# Design review: an antibody Fv against a TfoX N-terminal domain-containing protein

Target, from Alphaproteobacteria: MGHDPKELQTVMAAACPPDLELGFRPMFGGIMGYAAGQAFASLSNVGLALKMTGADHAAMRAVPDVRPLRYEPDDPPSKSYLLVPDAMLSDRDSLRSWIARSAAGLKPTTRTPRKKLSEGK

Starting Fv, numbered sequentially along each chain: VH: EVQLVQSGAEVKKPGASVKVSCKASGYTFTNGNIHWVRQAPGQGLEWIGGIDAGSGTPIYRRKFQGRVTMTADTSTSTVYMELSSLRSEDTAVYYCARLYFAAFGYWGQGTLVTVSS VL: DVQVTQSPSSLSASVGDRVTITCRSSQSNGQGTYNNLLSWYLHKPGKAPQLLIYEVDERYSGVPDRFSGSGSGTDFTLTISSLQPEDFATYYCMQNDGNLVTFGQGTKVEIK

Here is the predicted structure of the unmutated complex.
Amino acid sequence: MGHDPKELQTVMAAACPPDLELGFRPMFGGIMGYAAGQAFASLSNVGLALKMTGADHAAMRAVPDVRPLRYEPDDPPSKSYLLVPDAMLSDRDSLRSWIARSAAGLKPTTRTPRKKLSEGK
Amino acid sequence: EVQLVQSGAEVKKPGASVKVSCKASGYTFTNGNIHWVRQAPGQGLEWIGGIDAGSGTPIYRRKFQGRVTMTADTSTSTVYMELSSLRSEDTAVYYCARLYFAAFGYWGQGTLVTVSS
Amino acid sequence: DVQVTQSPSSLSASVGDRVTITCRSSQSNGQGTYNNLLSWYLHKPGKAPQLLIYEVDERYSGVPDRFSGSGSGTDFTLTISSLQPEDFATYYCMQNDGNLVTFGQGTKVEIK
């Protein structure tokens, strides 16, 4: 039985840390979650997956039933995205903690300011 | 294993239409999104559009809106791209591709479409 | 609209060289791209393109570790640490924002 991306979006939004700038966009065949404009979550029929890096990846990988994201059985598994098991989806405090750790591991966003000709001389 | 097999080369006159097929196997067809990318001689890769094979809902690049139609046939696991009102600058190799995590991990072999008088 | 610009347009290199290709991805309405869904492809004449890197820095299955990606915000880099004979090809970056897919114009890597 597959997951519904819209139901996953509701669960993730309810768990999300209140100070995180969470966004969602439709993405071919699912929903992509963004933290401050950076993709960090995949919401699809296979579940909710969080992008994890460095030590946080190893820590989450050690949680029971956590597996790398794979959209189809024969696809290569993601090296960074980890599927949240159903037990964790039901545990709002645990889910909030992993959402926060995922977002904290993202590179800082920078916006390159447009250079005005009158300023740049 | 995921495979995308395209129909053979086409030669067309200006003003005609072409319909290229892409038969998919090795995955659940209705879960997949198939996109079309072309390369004209001496040019780079150009995205045309994509289709959600489950819903049949296409998205087209604005440049091709009104000239392109993408359809999916779930009974044959095949996507079609039809380009109408052909011009000489539409001469290109046309590729279908399946998304893997917002990127194109799987590609068809390409179909040469030649538009000449 | 997203604007995607690669540099250089072409380069000449020898086997064993370190090669760096850059890609700038931005939105046409004055905002830079904030998303990290940038990918890199290798393309040889007569063959389909091949995915090398997705999500800025994730190596696709079967891609040798001499290929690496980096970058954030609007500026991204593909690096080939030690160029091999099979690496002479045209390289493309690609931005996907869920509504629009945009390729860079390509960088041709030629044998010196």

All structures and binding outcomes here are computed predictions, untested by experiment.

## Round 1: VH T28R

VH T28, in CDR-H1, only grazes target E72. With arginine here, the design is likely on par with the starting Fv, which remains the current lead. The arginine also just brushes E72, forming no salt bridge despite their opposite charges.

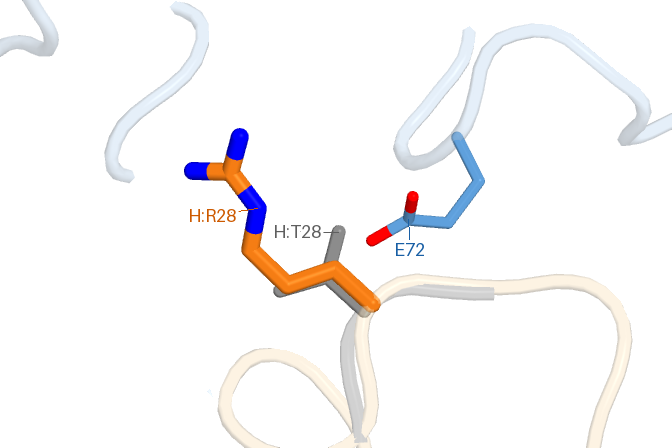
VH T28R beside target E72, with the old side chain gray, the new one orange and target residues blue. Here and below, any dashes link polar atoms that lie close in one sampled model; the discussion ignores those that don't recur across predictions.

## Round 2: VH Y100S

VH Y100, in CDR-H3, rests against target D75 and P76 and hydrogen-bonds to the P76 backbone. With serine, predicted binding strength shrinks. Serine scarcely reaches target Y71 and D75, the pose shifts, and VL N36 and VL L37 lose hold of target A39. The long tyrosine side chain probably helps set the orientation of the whole Fv.

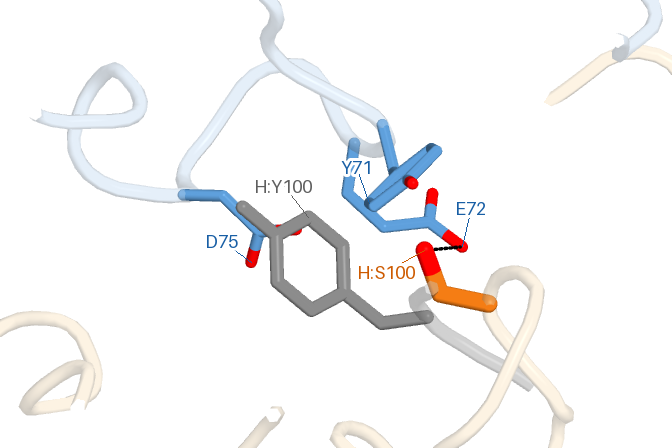
VH Y100S near target Y71, E72 and D75, with the old binder laid onto the new pose.

## Round 3: VH R98Y and VL G98Y

VH R98, in CDR-H3, forms a salt bridge with target D75, while VL G98, in CDR-L3, skims target P26, M27 and F28. If both become tyrosine, the Fv is expected to bind worse. No reliable pose emerges, so the new contacts are unknown. Lost charge pairing and crowding at the former glycine are both plausible causes.

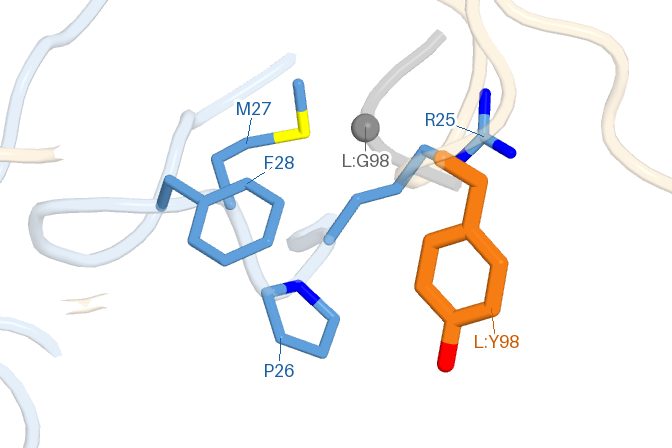
VL G98Y with target R25, P26, M27 and F28.

## Round 4: VH F101L and VL G30H

VH F101, in CDR-H3, sits against target L69, Y71 and Y81. VL G30, in CDR-L1, has no stable contact. In this variant, predicted recognition is intact, and neither edit is kept. Leucine retains target L69 and Y71, while histidine stays unengaged. Contacts with target P76 and K79 slip elsewhere, but a smaller hydrophobic side chain seems adequate for this patch.

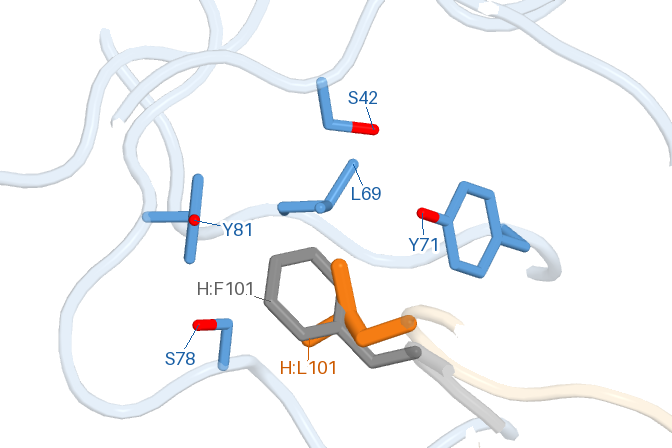
VH F101L among target L69, Y71, S78 and Y81.

## Round 5: VL T33Y and VL Y34G

In CDR-L1, VL T33 makes no lasting contact and VL Y34 leans on target G37. Together the edits give a likely better binder, which becomes the current lead. The new tyrosine lies against target R25, Y34, G37 and R111, and the glycine forms a backbone-to-backbone hydrogen bond with G37. The loop may now fit more closely, though neither edit can be credited alone.

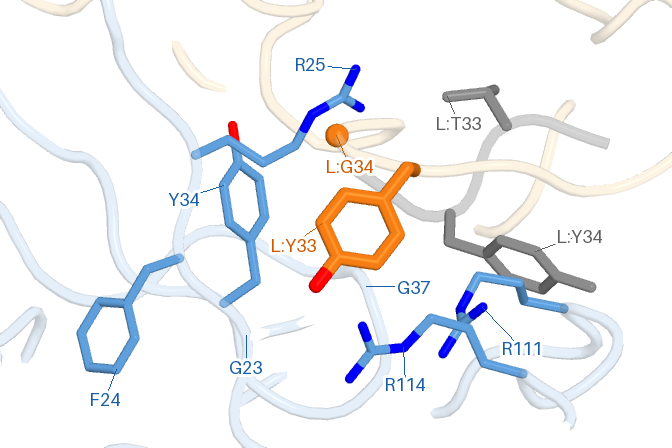
VL T33Y and VL Y34G near target R25, Y34, G37 and R111, with the old binder laid onto the new pose.

## Round 6: VL N96I

VL N96, in CDR-L3, lightly touches target M27 and F28. With isoleucine, modelled binding strength persists, and the current lead stands. Isoleucine makes a nonpolar contact with M27, and VL D97 gains a salt bridge to target R25. VH F101 and VL Y33 lose some packing, however, so gains and losses may cancel.

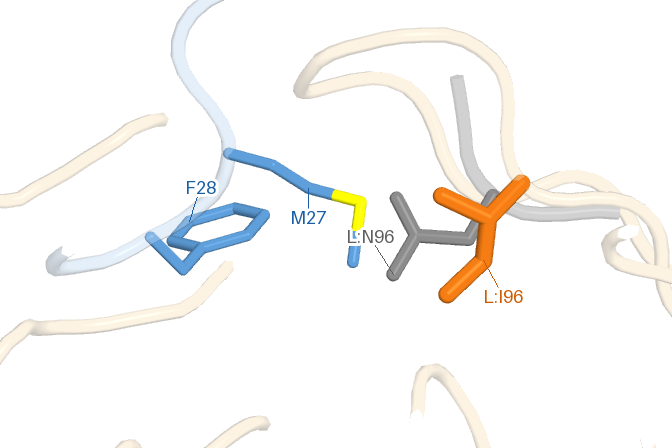
VL N96I beside target M27 and F28.

## Round 7: VL Y33W

VL Y33 covers target R25, Y34, G37 and R111. If it becomes tryptophan, the Fv is predicted to bind about equally well, so tyrosine stays. The larger ring keeps target R25 and Y34 and trades the others for G23 and R114. Extra aromatic surface apparently adds little here.

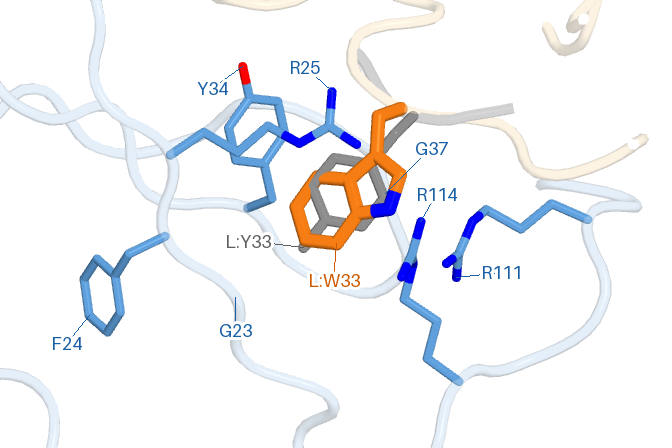
VL Y33W with target G23, R25, Y34, G37, R111 and R114.

## Round 8: VL N35S and VL N36D

In CDR-L1, VL N35 brushes target G37, while VL N36 contacts target Q38 and A39 and hydrogen-bonds to the A39 backbone. In this variant, predicted recognition is poorer. Serine grazes target R111 and aspartate preserves the old interactions. Elsewhere, VH F101 loses target Y81 and VL N96 gains target F28. These contacts do not clearly explain the decline, though placing a charge against the target may be costly.

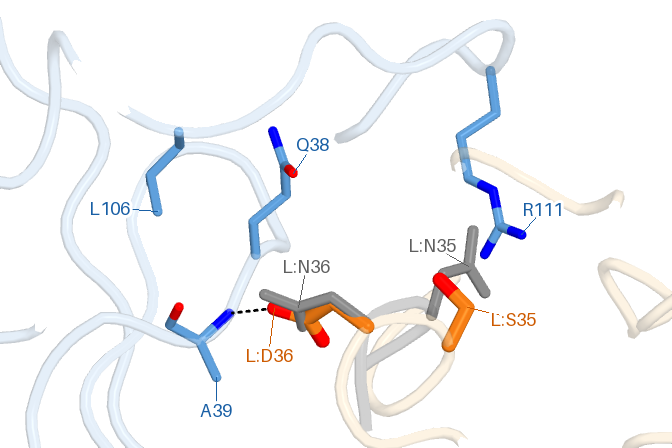
VL N35S and VL N36D near target Q38, A39 and R111.

## Round 9: VH G26L and VH R98L

VH G26, in CDR-H1, just reaches target D74, and VH R98 pairs with target D75. With leucine at both, the Fv is likely a poorer binder than the current lead. Neither leucine engages the target steadily, and VH T28 and VH N31 lose their hydrogen bonds to target E72. Removing a positive charge beside this acidic loop is the probable cause, although the edits are not separated.

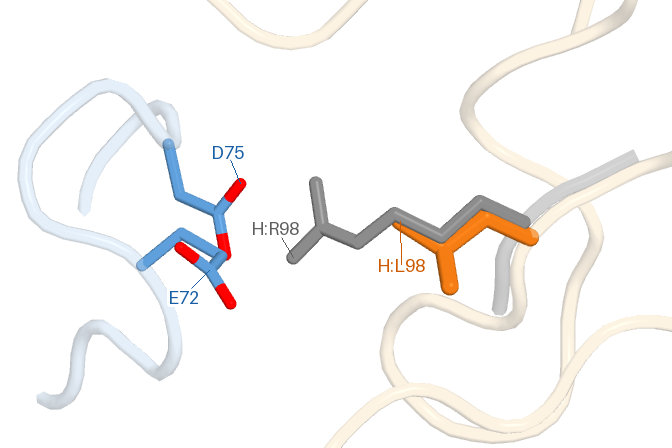
VH R98L beside target E72 and D75.

## Round 10: VH H35M and VL L37Y

VH H35, in CDR-H1, presses against target F28, and VL L37, in CDR-L1, against target Y34 and A39. For this variant, computed binding strength shrinks sharply. The complex cannot be modelled with confidence. Methionine may fit F28 less well than a flat ring, or tyrosine may overfill the leucine's space.

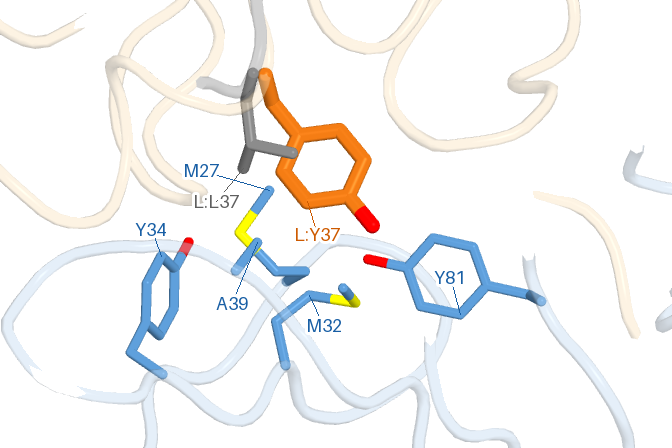
VL L37Y among target M27, M32, Y34, A39 and Y81.

## Round 11: VH R98Y

VH R98, the salt-bridge partner of target D75, now changes alone. If it becomes tyrosine, the Fv is expected to bind far worse. Tyrosine only skims target Y71, E72 and D75. New contacts elsewhere with target F28 and R25 come alongside losses at E72, Y81 and G37. Every variant lacking this arginine ranks lower, suggesting that its charge pair anchors the interface.

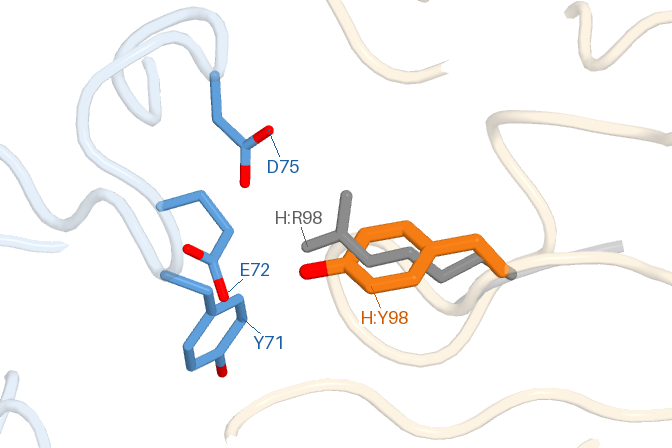
VH R98Y near target Y71, E72 and D75.

## Round 12: VH G32H

VH G32, in CDR-H1, has no consistent contact with the target. In the histidine variant, predicted recognition is better, and it becomes the current lead. Histidine lies against target E72 and hydrogen-bonds to it, while VH N31 gives up its own bond. Packing also increases around target D75 and F28. A polar ring probably helps by supplying both surface and a donor for the carboxylate.

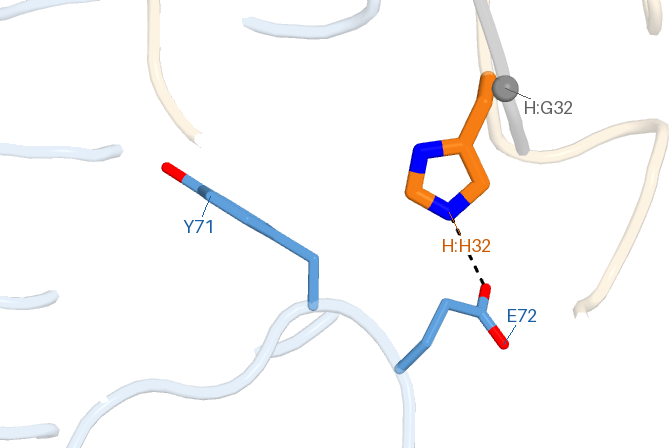
VH G32H beside target Y71 and E72.

## Round 13: VL G30I

VL G30 still has no steady partner on the target. With isoleucine, the design is likely on par with the current lead, and the edit is not kept. Isoleucine merely grazes target R114, while VL L37 picks up target Y34. As with histidine earlier, the position seems too peripheral to matter much.

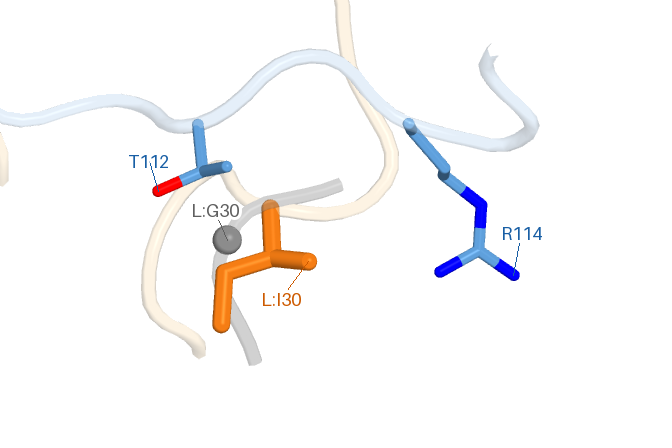
VL G30I near target T112 and R114.

## Round 14: VL Y33D

In the current lead, VL Y33 rests on target R25, Y34 and G37. With aspartate, predicted binding strength persists, and tyrosine is retained. Aspartate makes only glancing contact with target R25, G37 and R111, without a salt bridge. The ring thus appears dispensable, hinting that VL Y34G mattered in round 5, though that edit is never tested alone.

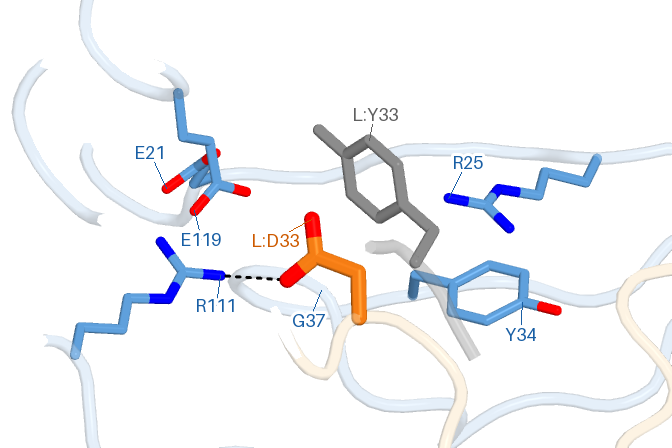
VL Y33D with target R25, Y34, G37 and R111.

## Round 15: VH N31P

VH N31, in CDR-H1, now only brushes target N45 and E72. If it becomes proline, the Fv is predicted to bind worse. Proline faintly touches target G29, and so small a change in contacts explains little. Its rigid backbone may disturb the loop that presents VH H32.

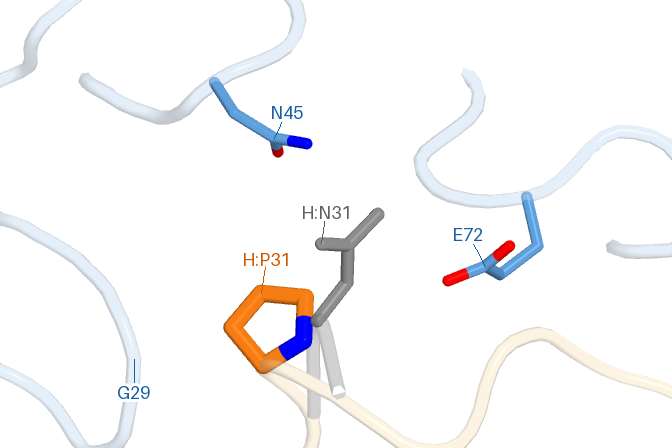
VH N31P near target G29, N45 and E72.

## Round 16: VH N33Y

VH N33, in CDR-H1, sits against target F28. In the tyrosine variant, modelled recognition is better, and the edit is kept. The ring spans target F28 and G29, while VH A102 gains target M27 and VL L37 gains target M32 and Y34. A broad aromatic face probably suits this phenylalanine-glycine loop, outweighing contacts lost by VL Y60 and VL N96.

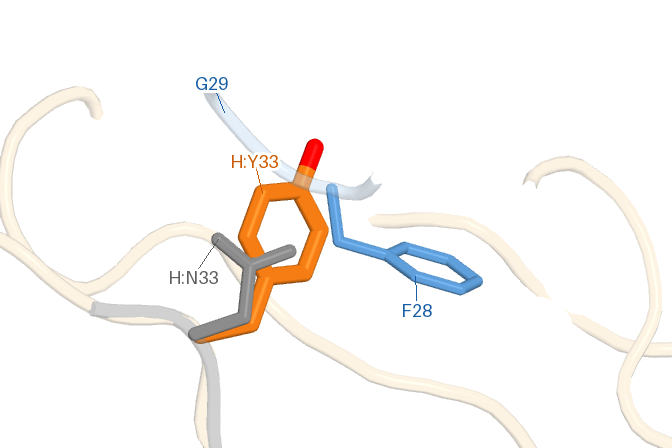
VH N33Y beside target F28 and G29.

## The design with VH G32H, VH N33Y, VL T33Y and VL Y34G

The round 16 variant is the best overall and is predicted to bind far better than the starting Fv.

Its sequence: VH: EVQLVQSGAEVKKPGASVKVSCKASGYTFTNHYIHWVRQAPGQGLEWIGGIDAGSGTPIYRRKFQGRVTMTADTSTSTVYMELSSLRSEDTAVYYCARLYFAAFGYWGQGTLVTVSS VL: DVQVTQSPSSLSASVGDRVTITCRSSQSNGQGYGNNLLSWYLHKPGKAPQLLIYEVDERYSGVPDRFSGSGSGTDFTLTISSLQPEDFATYYCMQNDGNLVTFGQGTKVEIK

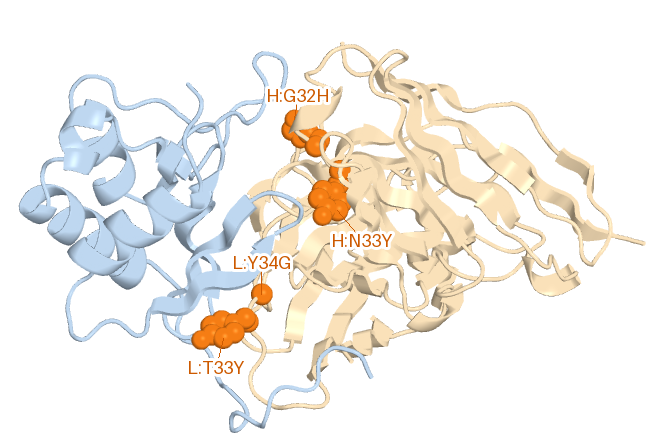
The whole final complex, with the target pale blue, the binder pale orange and side chains that differ from the start as orange spheres.

## What this target wants

At the target's acidic loop, the predictions favor a positive charge supported by hydrogen-bonding rings: VH R98 and VH Y106 at target D75, VH H32 at target E72, and VH Y100 along target D75 and P76.

Around target F28, they favor aromatic and nonpolar surface from VH Y33, H35, W47, I59 and L99. A hydrophobic residue at VH 101 suits target L69 and Y71, and leucine appears to serve as well as phenylalanine. VL E55 and VL D57 pair with target K51 and K107, though their importance is untested.

In CDR-L1, the favored arrangement has glycine at VL 34 and retains VL N35, N36 and L37, while VL 33 accepts tyrosine, tryptophan or aspartate. VH 28, VL 30 and VL 96 also tolerate the substitutions tried.

The predictions argue against an uncharged residue at VH 98, serine at VH 100 and proline at VH 31. They also disfavor VL N35S with VL N36D and, strongly, VH H35M with VL L37Y, each judged only as a pair.